User: The target is a DUF2237 domain-containing protein from Pseudomonadota, possibly just one domain of it.

Target sequence: MCYEKNALNVLETKLQPCSINPLTGFYRDGYCKTFNNDVGQHIICSEMNQAFLDFSKTRGNDLITAVPEYNFRGLTPGDRWCLCADRWIEAFNNNIAPTVVLESTNIKMLEKIDFNTLKKFGIEFQNLN

Starting 72-residue minibinder: QEYVLKSEGEQEEFESFVRQVEREYFEEYQRLRKELGDSPEGQQLDAAFIALMQFLFSNKMQEILEKRERRQ

Backbone model:
Amino acid sequence: MCYEKNALNVLETKLQPCSINPLTGFYRDGYCKTFNNDVGQHIICSEMNQAFLDFSKTRGNDLITAVPEYNFRGLTPGDRWCLCADRWIEAFNNNIAPTVVLESTNIKMLEKIDFNTLKKFGIEFQNLN
Amino acid sequence: QEYVLKSEGEQEEFESFVRQVEREYFEEYQRLRKELGDSPEGQQLDAAFIALMQFLFSNKMQEILEKRERRQ
């Protein structure tokens, strides 16, 4: 068995869907689930903004351009997506990391960044418009 | 709104496909990746493998959801 069924989020509750439209996740099931074959660790549910999308493209991770051959329509601000952990960390180190949906972020992300730091990016704690 | 794979049958079908992909692609990827180490070719292999996996899983998920839609 290689598919994570009972994943927890960083709040230690049941991992919630990140996005069904766009359909995200390494396994394209809407969840930021991971296992051995997910070599990129697509575990952090992030809400896109234009600054991050532009930054990510300059770093070789083009999330804007559609790739119909891979059923990828490109992302726009407001879309939620399971990012590679290291890509989010790179953005964090450059002060451009996007907002995180903590309930939809795999608990394994805490192997890369402490909770108190990650919490500051959580939409659940910054839900002001 | 709901979980994408709601029935045990759909979940079993997808899990079986994941195991098939692992047997067909991941074991060979691991072998080749060890040979490449920290080289640029290793990084290119990683990117290609991720793209292939996402393509295969996206297509399989779409297939399952289309079968559900036809039953309704």

What does the site look like?

Expert: It is made of loops. The target offers aromatic side chains (Tyr3, Phe26, Tyr27, Tyr70), aliphatic ones (Ile20, Leu23, Val39) and polar ones (Lys5, Arg28, Asp29, Asn37). The binder meets them with two helices and its N-terminal loop. All structures and binding changes here are computed, not measured.

User: What does Phe14→Trp do in the binder's first helix?

Expert: It ranks about the same. Like Phe, Trp lies against target Tyr3 and Tyr27, and it adds a hydrogen bond to that Tyr3, while binder Ile50 loses target His42. The larger ring seems to fit without a net benefit.

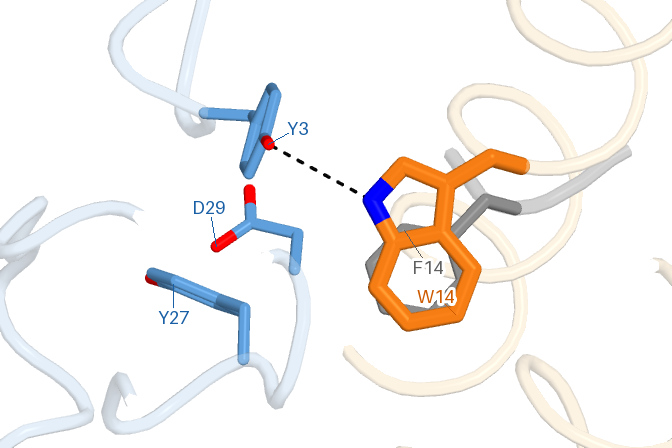
Phe14→Trp beside target Tyr3, Tyr27 and Asp29, with the old side chain gray, the new one orange and target residues blue. The close-ups each come from a single predicted structure, whose polar contacts are dashed; the discussion ignores those that don't recur across predictions.

User: And Phe14→Tyr + Phe26→Trp + Phe55→Tyr, across both helices?

Expert: Predicted binding is essentially unchanged. Tyr14 trades ring packing for a hydrogen bond to the backbone of target Tyr27. Trp26 keeps target Asn36 and Asn37 and also reaches Val39. Tyr55 stays on target Glu69 and Tyr70, though binder Ala51 leaves the latter. Gains and losses may cancel.

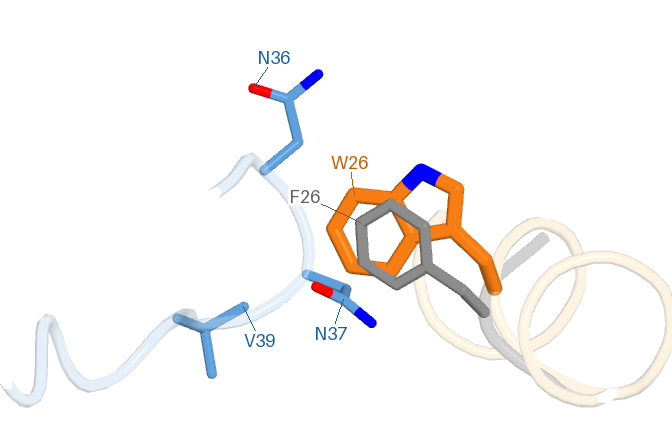
Phe26→Trp with target Asn36, Asn37 and Val39.

User: What about Phe55→Tyr alone, in the second helix?

Expert: The ranking holds about level. The ring keeps target Tyr70 but lets go of Glu69, and the added hydroxyl finds no steady hydrogen bond. Either ring appears to serve, and the starting binder remains the best design so far.

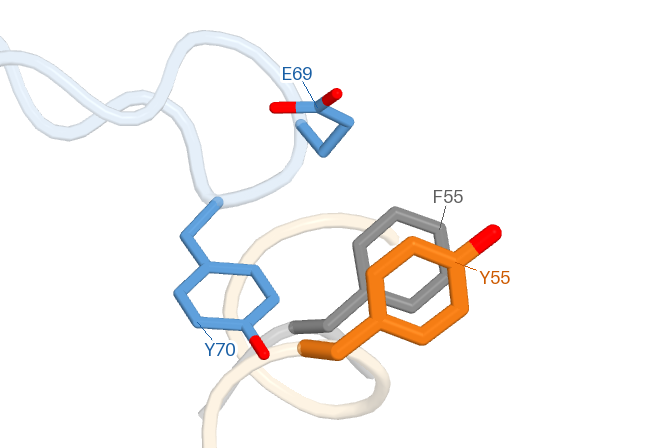
Phe55→Tyr with target Glu69 and Tyr70.

User: How does Phe14→Arg fare?

Expert: It ranks far worse and is dropped. The variant has no reliable predicted pose, so its contacts are unknown. A flexible, charged chain is probably a poor substitute for a ring against target Tyr3 and Tyr27.

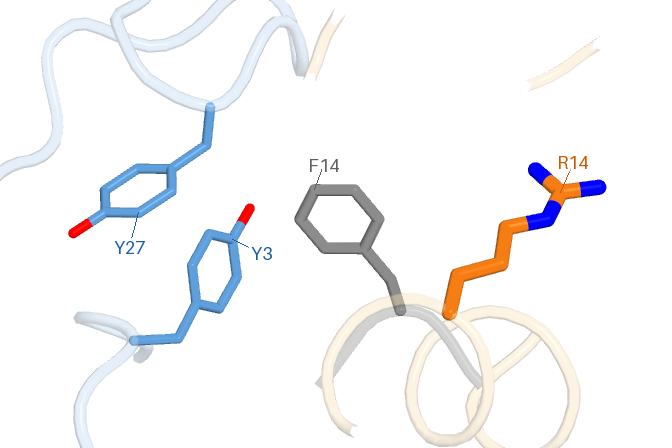
Phe14→Arg, laid onto the earlier design's pose, with target Tyr3 and Tyr27.

User: What about Arg19→Asn + Phe49→Tyr, one in each helix?

Expert: The pair is predicted to strengthen binding and becomes the best design so far. Arg19 has no steady partner, whereas the shorter, neutral Asn touches target Met1. Tyr49 rests on target Val39, where Phe meets Asn37. Binder Ala51 loses target Tyr70, and binder Asn59 its hydrogen bond to target Asn71. The new packing may outweigh those losses, but neither mutation can take the credit alone.

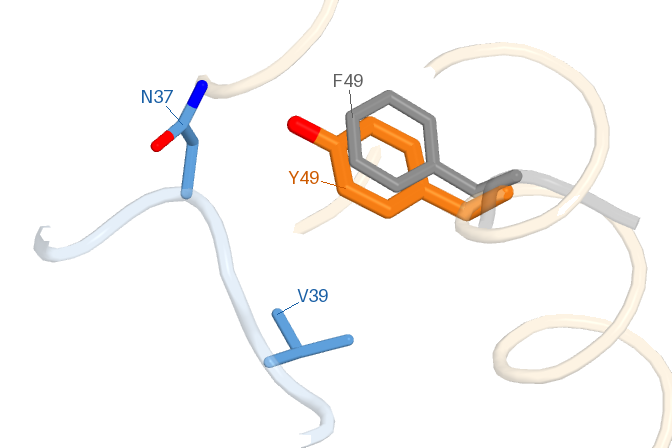
Phe49→Tyr with target Asn37 and Val39.

User: And Gln54→Arg in the second helix?

Expert: This ranks worse, so Gln stays. Gln54 sits against target Phe26 and Arg28 and hydrogen-bonds to Arg28 and His42. The variant's pose is uncertain, but placing a longer, positive side chain beside the target's arginine could plausibly cause repulsion or crowding.

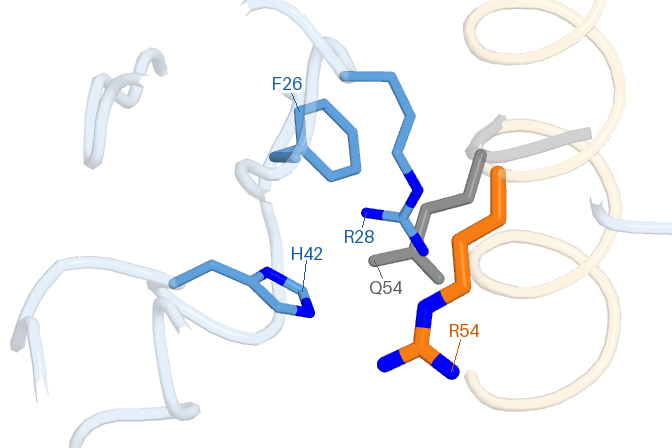
Gln54→Arg with target Phe26, Arg28 and His42.

User: What happens with Gln11→Glu + Phe26→Gly in the first helix?

Expert: The design ranks better, and both carry forward. Position 11 has no lasting target contact either way. Gly26 gives up the ring's packing on target Asn36 and Asn37, but its backbone hydrogen-bonds to Asn37. Binder Tyr29 and Gln30 also engage that asparagine, and binder Glu22 meets target Cys2. Meanwhile, binder Tyr49 and Ile50 leave target Val39, and Gln54 loses its bond to target His42.

Glycine usually destabilizes helices, but here it may let Asn37 come closer. Its effect is not separated from that of Glu11.

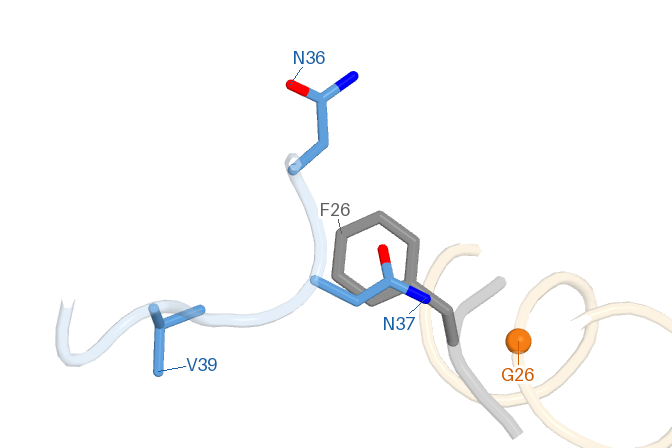
Phe26→Gly with target Asn36, Asn37 and Val39.

User: And Val18→Ala, in the same helix?

Expert: Binding is predicted to weaken, so Val is retained. Ala still touches target Tyr27, and binder Glu22 now does too, but the bond from Gly26 to target Asn37 disappears. Valine's branched side chain may fill this spot better and help seat the helix.

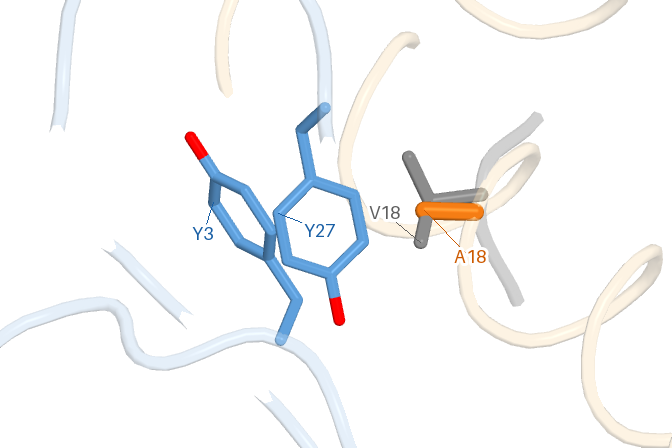
Val18→Ala with target Tyr3 and Tyr27.

User: What about Tyr29→Leu + Gln30→His + Gln54→Glu, spanning both helices?

Expert: That step ranks far worse and is discarded. Beforehand, Tyr29 packs against target Asn37, Gln30 hydrogen-bonds to it, and Gln54 bonds to target Arg28. Afterward there is no trustworthy pose. Glu might seem a natural partner for arginine, but with both patches altered at once, the cause remains open.

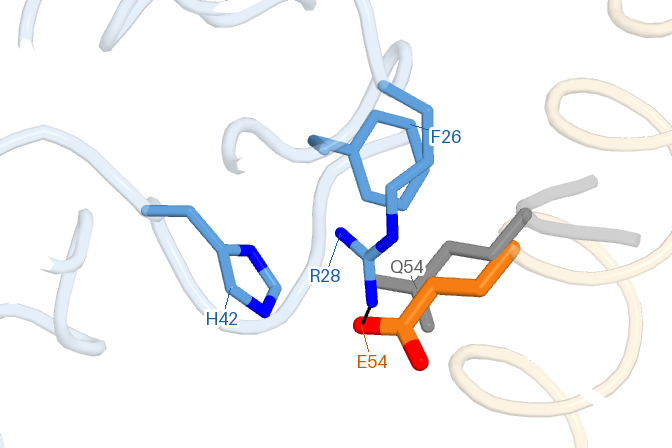
Gln54→Glu with target Phe26, Arg28 and His42.

User: What does Tyr3→Lys do in the binder's N-terminal loop?

Expert: It ranks better, giving a new best design so far. The binder's tyrosine rests on target Pro17 and Tyr31, while Lys only grazes those and Ile20. Binder Glu22 also loses target Cys2. The contacts don't explain the gain, though the ring is evidently dispensable in the predictions.

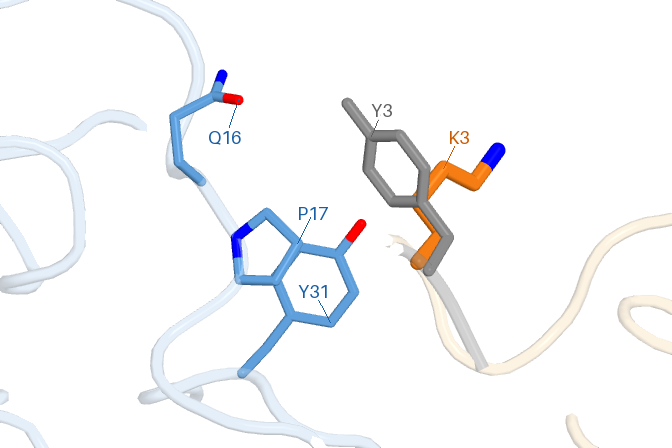
Tyr3→Lys with target Gln16, Pro17 and Tyr31.

User: And Glu2→Lys + Val18→Ala + Phe55→Ser?

Expert: Together they rank worse and are left behind. In the loop, Lys2 touches target Ile20 just as Glu does. Ala18 keeps target Tyr27 but loses target Tyr3, and Ser55 no longer holds target Tyr70. Binder Asn19 gains a bond to the backbone of target Tyr3, and binder Glu22 reaches Tyr27. Reduced hydrophobic packing is a likely cost, though Ala18 already ranks worse alone, so Ser55's share is unclear.

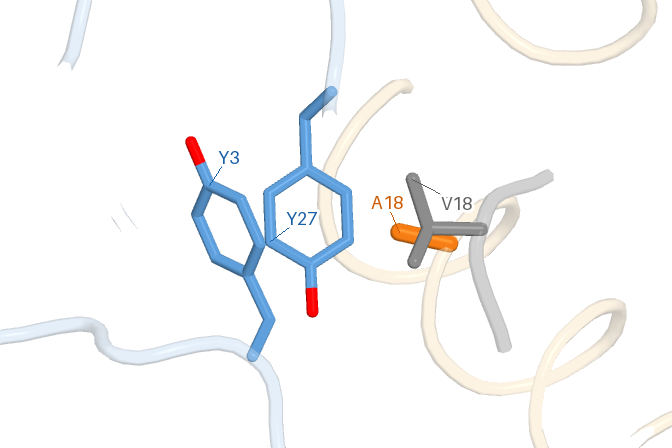
Val18→Ala with target Tyr3 and Tyr27.

User: How about Lys3→Met in the loop + Tyr49→Leu + Ser58→Tyr in the second helix?

Expert: They are predicted to weaken binding greatly, and none is kept. Met3 settles on target Tyr31, which Lys only brushes. Tyr49 by now packs against target Asn37 and hydrogen-bonds to it, and Leu does neither. Tyr58 keeps target Arg28 and Asn71 and adds Leu23, but lacks serine's hydrogen bond to Asn71. Binder Val4 loses target Leu23 and Asp29. Lost polar contacts or added bulk could be responsible.

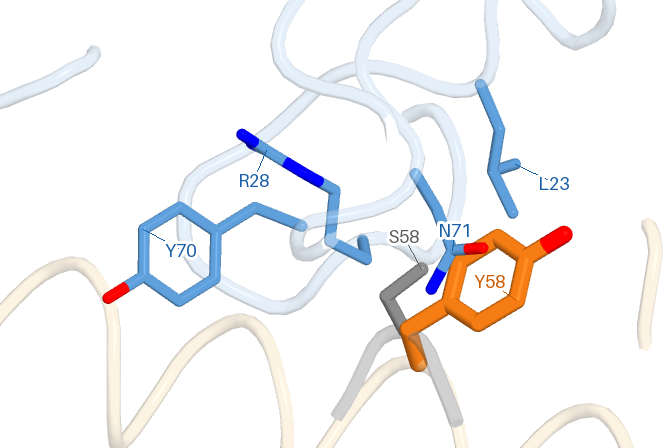
Ser58→Tyr with target Leu23, Arg28, Tyr70 and Asn71.

User: What about Tyr29→Phe + Met61→Val, one per helix?

Expert: The ranking hardly moves, so the best design so far stands. Phe29 keeps target Asn37 and adds Val39, which binder Arg33 and Ile50 also reach. Met61 lies on target Leu23 and Asp29, whereas the shorter Val just skims Leu23, Tyr27 and Arg28. Extra packing in one place may offset less in the other.

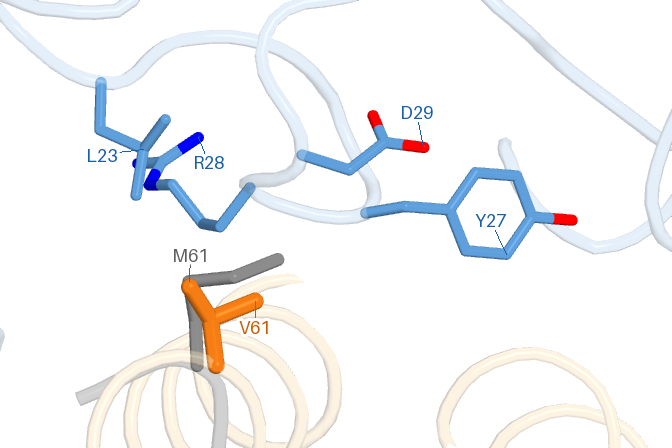
Met61→Val with target Leu23, Tyr27, Arg28 and Asp29.

User: And Gln30→Leu in the first helix + Ile50→Met + Met61→Leu in the second?

Expert: This combination ranks better and is adopted. Leu30 gives up the hydrogen bond to target Asn37 but packs against both Asn36 and Asn37, while binder Glu22 forms its own bond to Asn37 and regains target Cys2. Met50 touches target Phe26 and His42, as Ile does. Leu61 keeps target Asp29 and swaps Leu23 for Arg28.

Binder Tyr29 gains target Val39 as binder Asp46 loses it, and Ser58 loses target Arg28 and its bond to Asn71. A snugger fit around Asn37 may help, but no mutation is isolated.

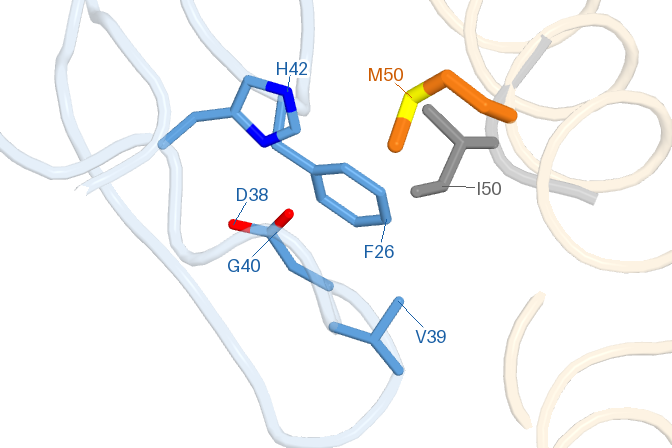
Ile50→Met with target Phe26, Asp38, Val39, Gly40 and His42.

User: What comes of Phe14→Met + Asp46→Tyr + Leu61→Ile?

Expert: Predicted binding weakens sharply, and the set is rejected. Met14 keeps target Tyr3 and Tyr27 but loses Asp29. In the second helix, Tyr46 packs on target Val39, which Asp scarcely reaches, and Ile61 adds target Leu23 to Arg28 and Asp29. Binder Gln54 gains target Tyr70, while Tyr29 loses target Asn37. Given the Arg14 result, the missing ring is a suspect, though the other mutations may contribute.

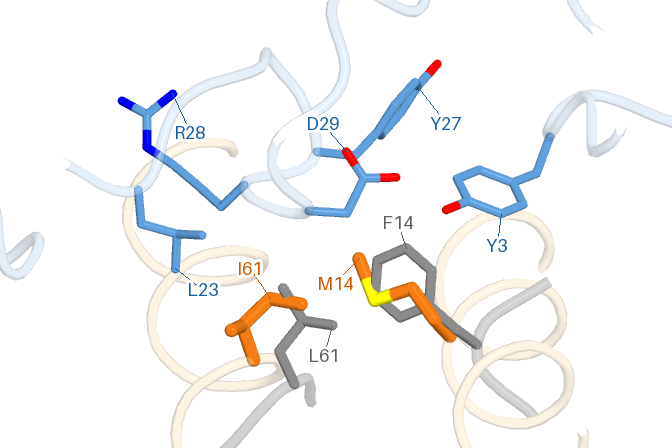
Leu61→Ile and Phe14→Met with target Tyr3, Leu23, Tyr27, Arg28 and Asp29.

User: And Met50→Thr + Leu61→Val, both in the second helix?

Expert: The pair ranks better and is kept. Both smaller residues make only glancing contact: Thr50 with target Phe26, Val39 and His42, and Val61 with target Leu23, Tyr27 and Arg28. The firmer packing of Met and Leu is gone, but binder Glu15 regains a salt bridge to target Lys5, and Asp46 and Ser58 return to target Val39 and Arg28, respectively. Less bulk may let the helices settle, although Val61 brings no net gain when paired with Phe29.

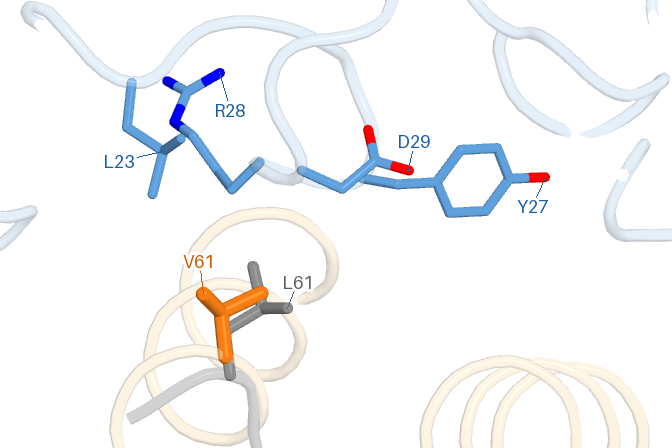
Leu61→Val with target Leu23, Tyr27, Arg28 and Asp29.

User: Which design is best overall?

Expert: That last one, which ranks far better than the start and has a confidently predicted interface. It carries Tyr3→Lys + Gln11→Glu + Arg19→Asn + Phe26→Gly + Gln30→Leu + Phe49→Tyr + Ile50→Thr + Met61→Val.

Final sequence: QEKVLKSEGEEEEFESFVNQVEREYGEEYLRLRKELGDSPEGQQLDAAYTALMQFLFSNKVQEILEKRERRQ

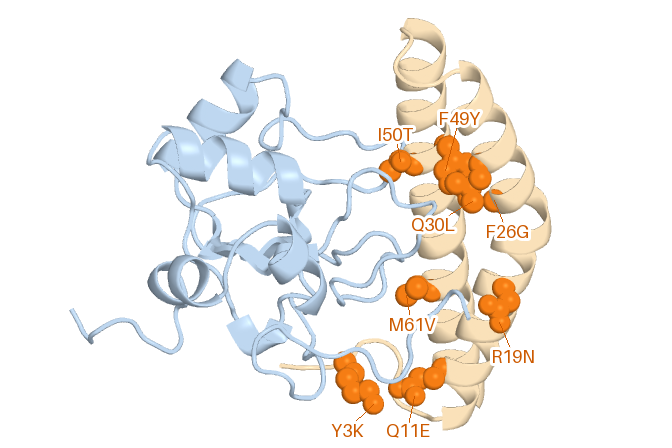
The final complex, with the target pale blue, the binder pale orange and side chains that differ from the start as orange spheres.

User: So what does this target want from a binder?

Expert: The predictions favor an aromatic ring at binder position 14 and Val at 18 against target Tyr3 and Tyr27, and neutral Gln54 hydrogen-bonding to target Arg28. Around target Asn37, they favor binder Glu22 and Tyr49 as hydrogen-bond partners, a ring at 29 and Leu30 for packing, and Gly26 leaving room, though that evidence comes from combined mutations.

Phe or Tyr at binder position 55 suits target Tyr70. Binder Met53 and Phe57 cover target Phe26, and binder Glu15 pairs with target Lys5, but these three are never varied. Binder position 3 does better with Lys than Tyr, and 50 and 61 can be small.

The predictions disfavor Arg at 14 or 54 and Ala at 18. Met14, Leu49, Glu54, Ser55 and Tyr58 warrant caution, since each appears only in a combination that ranks worse or far worse.